Designing a nanobody against YojE

YojE is a protein from Bacillales, and the sequence used here may be just one domain of it. The binding site spans helices and neighbouring loops and is rich in charged side chains.

Target sequence: MEKENVNYQQLLEEYRSIWNNRLLTAKDQTSEETLIQAIKRELLDENSHPRIRKDKYEKFYSAVKRVTASQISNESKVKFIEMHIEMMEEIS

Starting nanobody: DVQLQASGGGSVQAGGSLRLSCVASQNISKFISVGWYRQVPGSQRERVALILPSRIRYAGSVEGRFTISRDNAKNSIYLQMNNLKPEDSAVYYCRASNVNVYWGQGTQVTVSS

Structure prediction before any mutation:
Amino acid sequence: MEKENVNYQQLLEEYRSIWNNRLLTAKDQTSEETLIQAIKRELLDENSHPRIRKDKYEKFYSAVKRVTASQISNESKVKFIEMHIEMMEEIS
Amino acid sequence: DVQLQASGGGSVQAGGSLRLSCVASQNISKFISVGWYRQVPGSQRERVALILPSRIRYAGSVEGRFTISRDNAKNSIYLQMNNLKPEDSAVYYCRASNVNVYWGQGTQVTVSS
Repeated sequence: MEKENVNYQQLLEEYRSIWNNRLLTAKDQTSEETLIQAIKRELLDENSHPRIRKDKYEKFYSAVKRVTASQISNESKVKFIEMHIEMMEEIS
Repeated sequence: DVQLQASGGGSVQAGGSLRLSCVASQNISKFISVGWYRQVPGSQRERVALILPSRIRYAGSVEGRFTISRDNAKNSIYLQMNNLKPEDSAVYYCRASNVNVYWGQGTQVTVSS
């Protein structure tokens, strides 16, 4: 039984609140995948025009500041930071 | 626009092995997750194995017996299934996700006692 007892639906709702973003889950996509995709999009600055995109390290710094300043539990903050670190490793 | 082609299914005796392959029409490094699900008629599809950023998740019933891997150079995802049991009999589907979820056609695995 390889299982983290992480409530990804709750984390996704917290992400939506912190980023003021109403992310929709695509058909058949899990909350975990939806959250991972959102983090990837933010770190790559994909909502900005390609020529003005901020680099991923600047986005990472901003994400950590936003998470640590938020009003969510410390457990959620640690998990978000962990997920951002994991995504940085994936996209590097 | 994304196509996944699964192969490698077949019939084996209990205790045997099979290796499933899935070839994607796009660079698989662009997906946030790639993996395998399976379905027995009349049931929902269930996750067997999934590669995510910095982690691999297995169904408890297959852990230690199945190994998922990927080969980005060949745009391929593999499932090595060892020590197969009759309850592993199902249609196995390759799955990949980015902003959307994509499914392969599925390949039948049948394990005889």

Every structure and outcome below is a prediction, with no experimental affinity data behind it. Numbering is sequential along each chain rather than following an antibody scheme. Edits are always to the nanobody, and each design is built on and compared with the current lead, initially the starting sequence.

Problem: I32 in CDR1 rests on target E33, I36 and Q37, V99 in CDR3 on Q37, and R57 in CDR2 pairs with target E4 and E32 and hydrogen-bonds to Y8. Do I32L, R57E and V99L make binding stronger, weaker or no different?

Solution: Much weaker, the prediction says, with no reliable pose. R57E probably puts a negative charge against two glutamates.

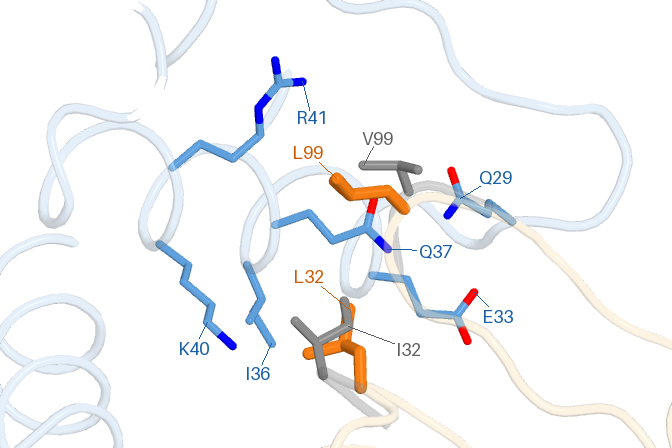
I32L and V99L near target I36 and Q37, with old side chains gray, new ones orange and target residues blue. The close-ups each come from a single predicted structure, whose polar contacts are dashed; the discussion ignores those that don't recur across predictions.

Problem: S54 in CDR2 touches target E86 and hydrogen-bonds to E89, while V99 lies against target Q37. True or false: S54G with V99N changes binding very little.

Solution: False; predicted binding improves, and this becomes the current lead. G54 only grazes E86, but N99 keeps Q37 and hydrogen-bonds to target R41, and the binder's L52 now meets target I36. A polar residue may suit position 99, though either edit could be responsible.

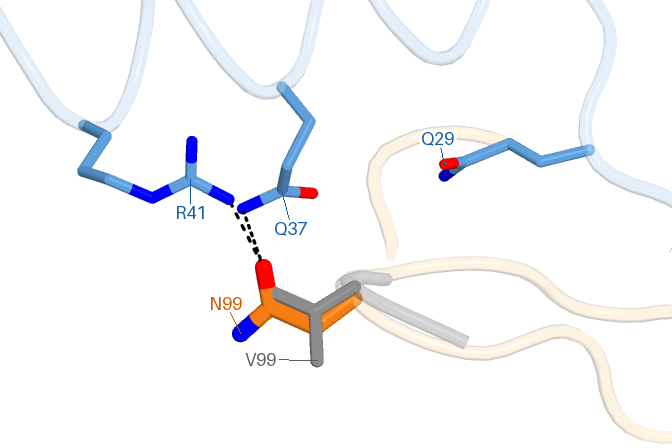
V99N near target Q37 and R41.

Problem: K30 brushes target K40, L52 sits on target I36, and V101 on target D28 and Q29. Do K30F, L52N and V101S make a weaker binder?

Solution: Yes, a far weaker one in the model, with no dependable pose. Replacing two hydrophobic side chains with polar ones may cost too much packing.

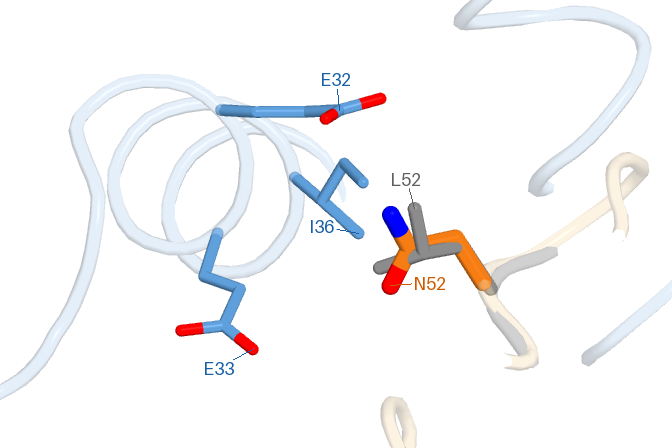
L52N, laid onto the earlier pose, near target I36.

Problem: R57 holds target E4 and E32, N98's backbone bonds to target Q29, and V101 covers D28 and Q29. After R57H, N98L and V101K, does the binder attach better?

Solution: No, it is predicted to attach far less well, and its placement is uncertain. Histidine, shorter and mostly neutral, probably cannot replace arginine's salt bridges.

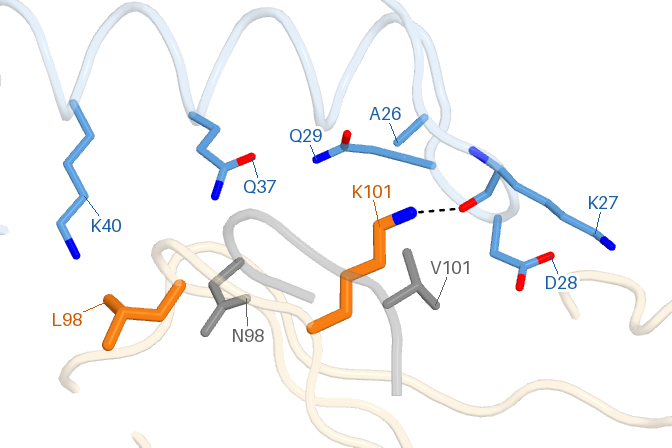
V101K and N98L near target D28 and Q29.

Problem: I32 contacts target E33, I36 and Q37, Y58 skims target M1, and S97 hydrogen-bonds to target Q29. Could I32V, Y58W and S97A weaken the interaction?

Solution: Unlikely; computed binding stays similar. V32 keeps I36 and Q37, W58 has no lasting contact, A97 only grazes E33, and L52 gains target E32. The serine's hydrogen bond seems dispensable.

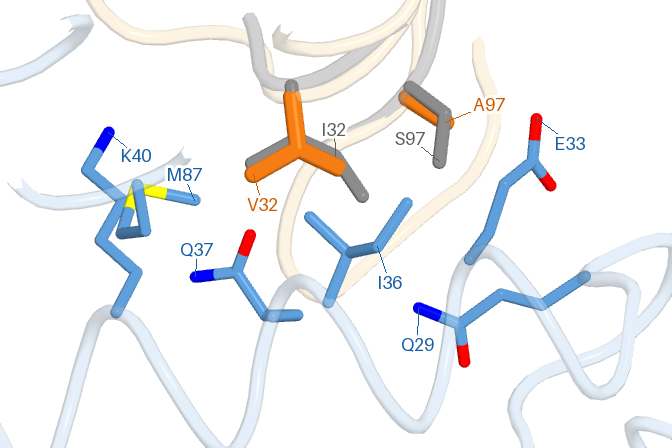
I32V and S97A near target Q29, I36 and Q37.

Problem: S33 hydrogen-bonds to target E33, P53 nestles against target I36, M87 and E90, and V101 against D28 and Q29. Are S33T, P53L and V101T a gain, a loss or neutral?

Solution: A large predicted loss, leaving no trustworthy pose. Proline's compact ring may fit this partly hydrophobic patch better than leucine.

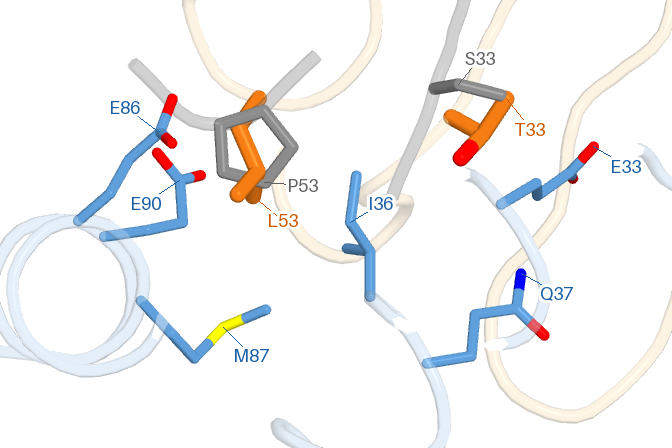
P53L and S33T near target E33, I36 and M87.

Problem: Y58 hardly reaches target M1, while N99 contacts target Q37 and R41. True or false: Y58L with N99Q makes little difference.

Solution: True, as modelled. L58 stays peripheral, and Q99 keeps Q37 without bonding to R41, so that bond alone seems to matter little.

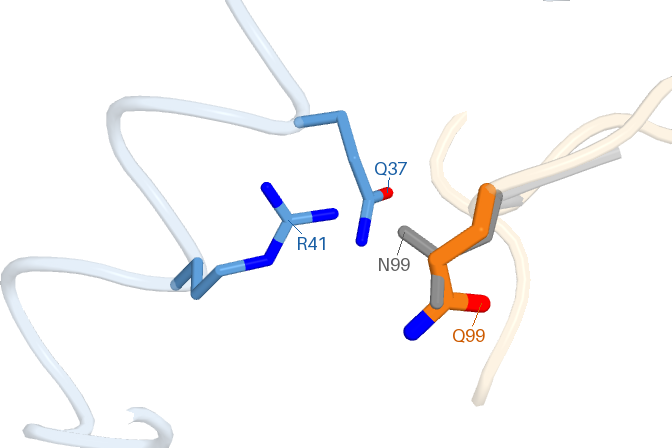
N99Q near target Q37 and R41.

Problem: S33 bonds to target E33, N98's backbone to Q29, and N99 to R41. Do S33P, N98L and N99E weaken the binder?

Solution: Yes, predicted binding drops sharply, and the pose shifts. P33 meets target I36, L98's backbone bonds to K40, and E99 pairs with target R53 but sits near the like-charged E46. I32 moves to target K40, M87 and E90. The new contacts apparently cannot replace the original fit.

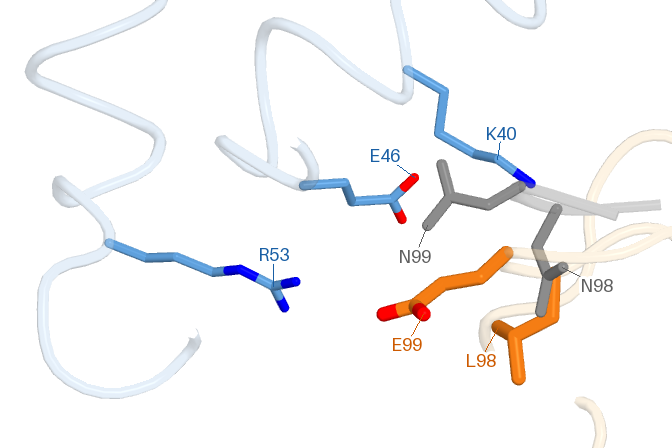
N99E and N98L near target K40, E46 and R53, with the old binder laid onto the new pose.

Problem: L52 leans on target I36 and G54 grazes E86. R55 pairs with target E4, E32 and E86 and bonds to Y8, close to the positive K79. Do L52F, G54T and R55G improve attachment?

Solution: No, the model finds it far poorer and settles on no pose. Glycine leaves the acidic cluster without one of its positive partners, a likely cost.

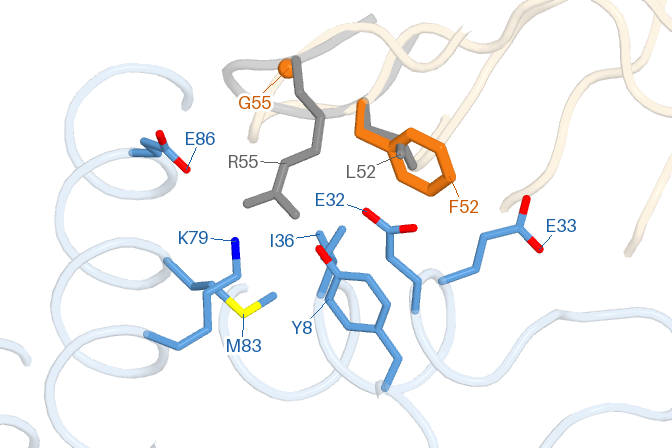
L52F and R55G near target E32, I36 and E86.

Problem: L52 touches target I36, N98's backbone bonds to Q29, and N100 skims target A26. Could L52D, N98F and N100R weaken binding?

Solution: Yes, severely by prediction, with no convincing pose. Aspartate likely makes a poor neighbour for hydrophobic I36 and the nearby target glutamates.

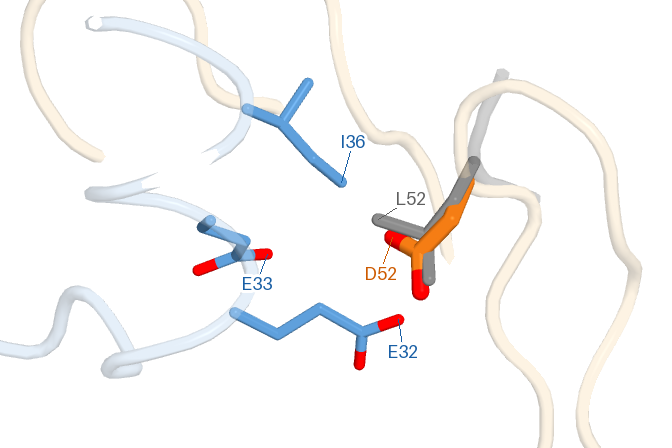
L52D, laid onto the earlier pose, near target E32, E33 and I36.

Problem: In CDR2, L50 only brushes target E33, and Y58 target M1. With L50G and Y58G, is binding stronger, weaker or unchanged?

Solution: Computed binding is much weaker. Neither glycine holds a contact, and elsewhere R57 loses target E4, N99 loses its packing on Q37, and framework W103 loses its bond to D28. The old side chains may have supported the nanobody's own shape.

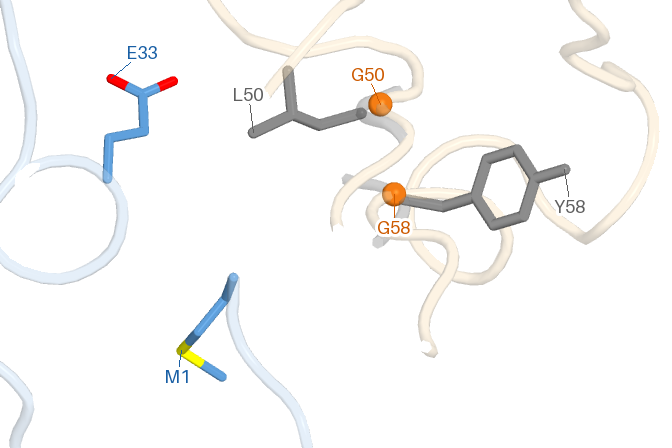
Y58G and L50G near target M1 and E33.

Problem: G54 grazes target E86, S97 bonds to Q29, and N99 to R41. True or false: G54K, S97T and N99Q leave binding about the same.

Solution: False; predicted binding deteriorates. K54 lies against target E86 and E89, T97 against Q29 and E33, and Q99 against Q37, while P53 loses M87. Since N99Q was tolerated earlier, added bulk at 54 or 97 is the likelier cause.

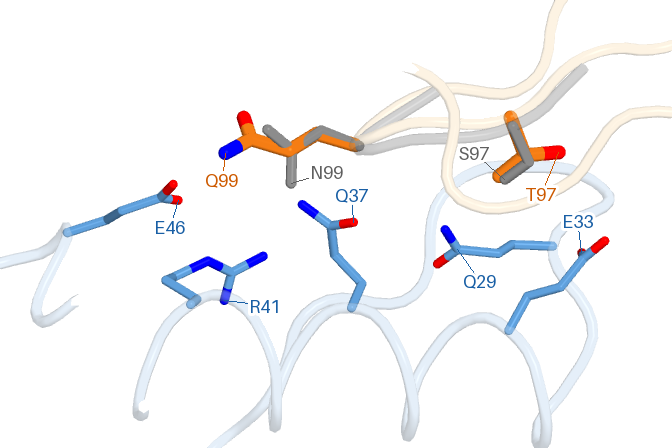
N99Q and S97T near target Q29, E33 and Q37.

Problem: S33 bonds to target E33, and R55 engages target E4, Y8, E32 and E86. Do S33A and R55K give a weaker binder?

Solution: No, modelled binding is essentially unchanged. A33 still rests on E33, and K55 keeps the salt bridges to E32 and E86. Small size at 33 and positive charge at 55 may be enough.

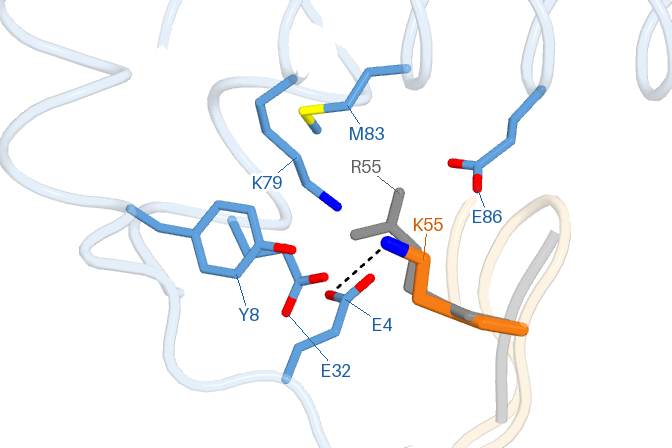
R55K near target E32 and E86.

Problem: S29 in CDR1 has no stable contact, N98's backbone bonds to target Q29, and N99 contacts Q37 and R41. After S29T, N98D and N99D, does the binder attach better?

Solution: Yes, it is predicted to, and this becomes the current lead. T29 brushes target K40, D98 keeps the backbone bond, and D99 hydrogen-bonds to Q37 and forms a salt bridge with R41. That charge pairing is a plausible reason, though no edit is tested alone.

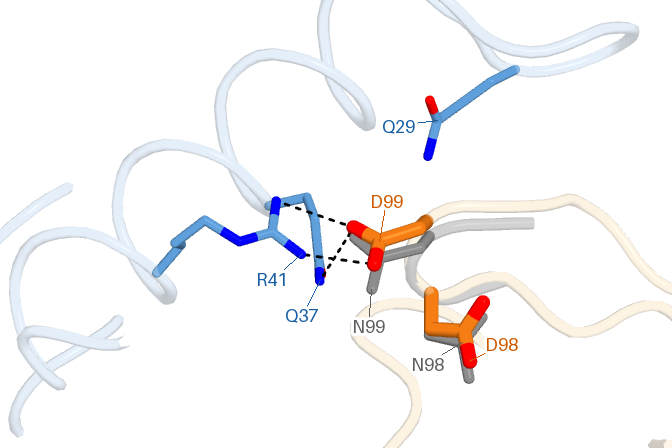
N99D and N98D near target Q29, Q37 and R41.

Problem: S33 bonds to target E33, R57 to E4, Y8 and E32, and D99 to Q37 and R41. Could S33N, R57K and D99N weaken the interaction?

Solution: Yes, a large loss is expected, and no clear pose emerges. Asparagine worked at 99 before, so suspicion falls on crowding at 33 or lysine's more limited hydrogen bonding at 57.

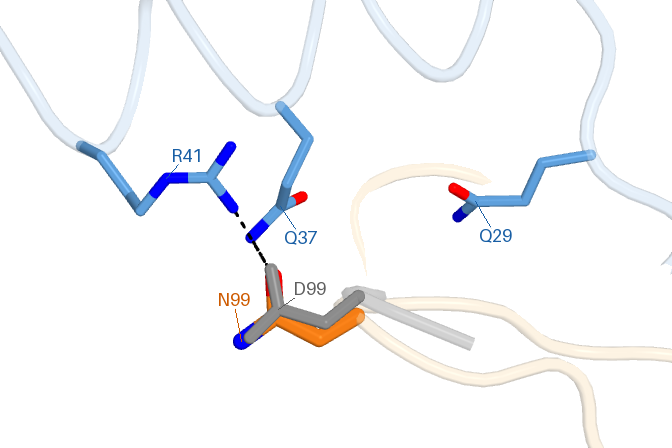
D99N near target Q37 and R41.

Problem: I32 covers target E33, I36 and Q37, G54 grazes E86, and D99 pairs with R41. Do I32A, G54M and D99Y strengthen binding, weaken it or neither?

Solution: They weaken it greatly in the model. A32 keeps only Q37, M54 meets target E86 and E89, and Y99 lies on Q37 and R41 and bonds to E46. Losing the I36 contact and the salt bridge probably outweighs these additions.

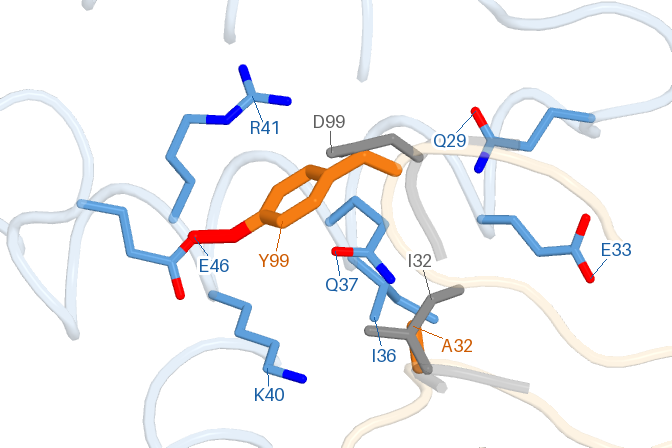
D99Y and I32A near target I36, Q37, R41 and E46.

Problem: I32 and P53 both press on target I36, and R57 holds E4 and E32. True or false: I32L, P53V and R57Y have little effect.

Solution: False; predicted binding falls steeply, without a credible pose. Tyrosine cannot form arginine's salt bridges, and the other edits may disturb the fit around I36.

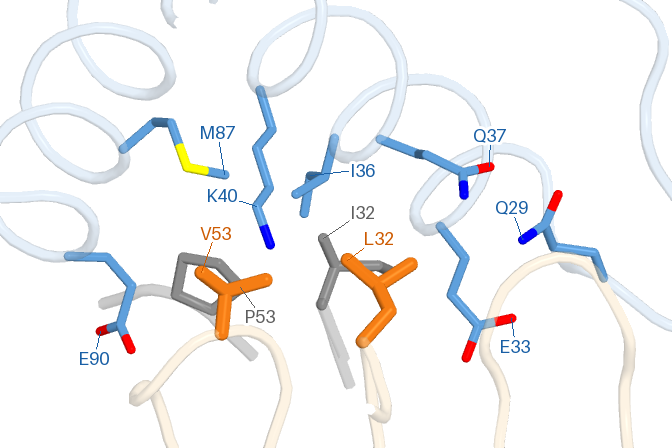
I32L and P53V near target I36 and M87.

Problem: I32 sits on target E33, I36 and Q37, while S97 and D98's backbone bond to Q29. Do I32R, S97G and D98R make a weaker binder?

Solution: Yes, far weaker by prediction, with the pose unresolved. A long, charged arginine probably fits badly against I36, near the target's positive K40.

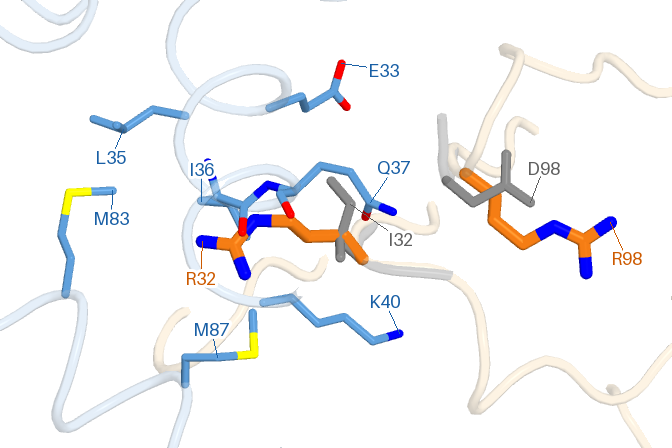
I32R and D98R, laid onto the earlier pose, near target I36, Q37 and K40.

The best design carries S29T, S54G, N98D and V99D. It is predicted to bind far better than the start, with moderate confidence in the interface.

Final sequence: DVQLQASGGGSVQAGGSLRLSCVASQNITKFISVGWYRQVPGSQRERVALILPGRIRYAGSVEGRFTISRDNAKNSIYLQMNNLKPEDSAVYYCRASDDNVYWGQGTQVTVSS

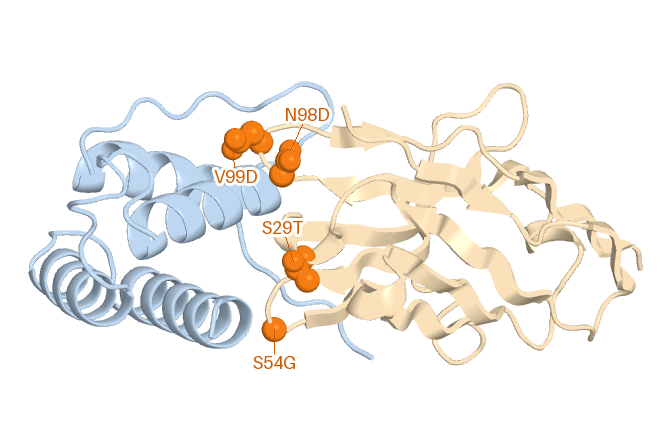
The final complex, with the target pale blue, the binder pale orange and changed side chains as orange spheres.

So what does YojE want? With edits always combined, the lessons are inferences. The predictions favor positive charge facing target E4, E32 and E86, from arginine at binder position 57 and arginine or lysine at 55. Around target I36, they favor isoleucine or valine at 32, leucine at 52 and proline at 53, with small residues at 33 and 54.

In CDR3, they favor aspartate at 99 facing target R41, alongside D98. R95, which pairs with target E33, stays throughout, and V101 and W103 hold the target loop around D28. Position 58 accepts other large hydrophobic residues. The predictions argue against replacing R57, putting charge beside I36, adding bulk at 33 or 54, or stripping positions 50 and 58 down to glycine together.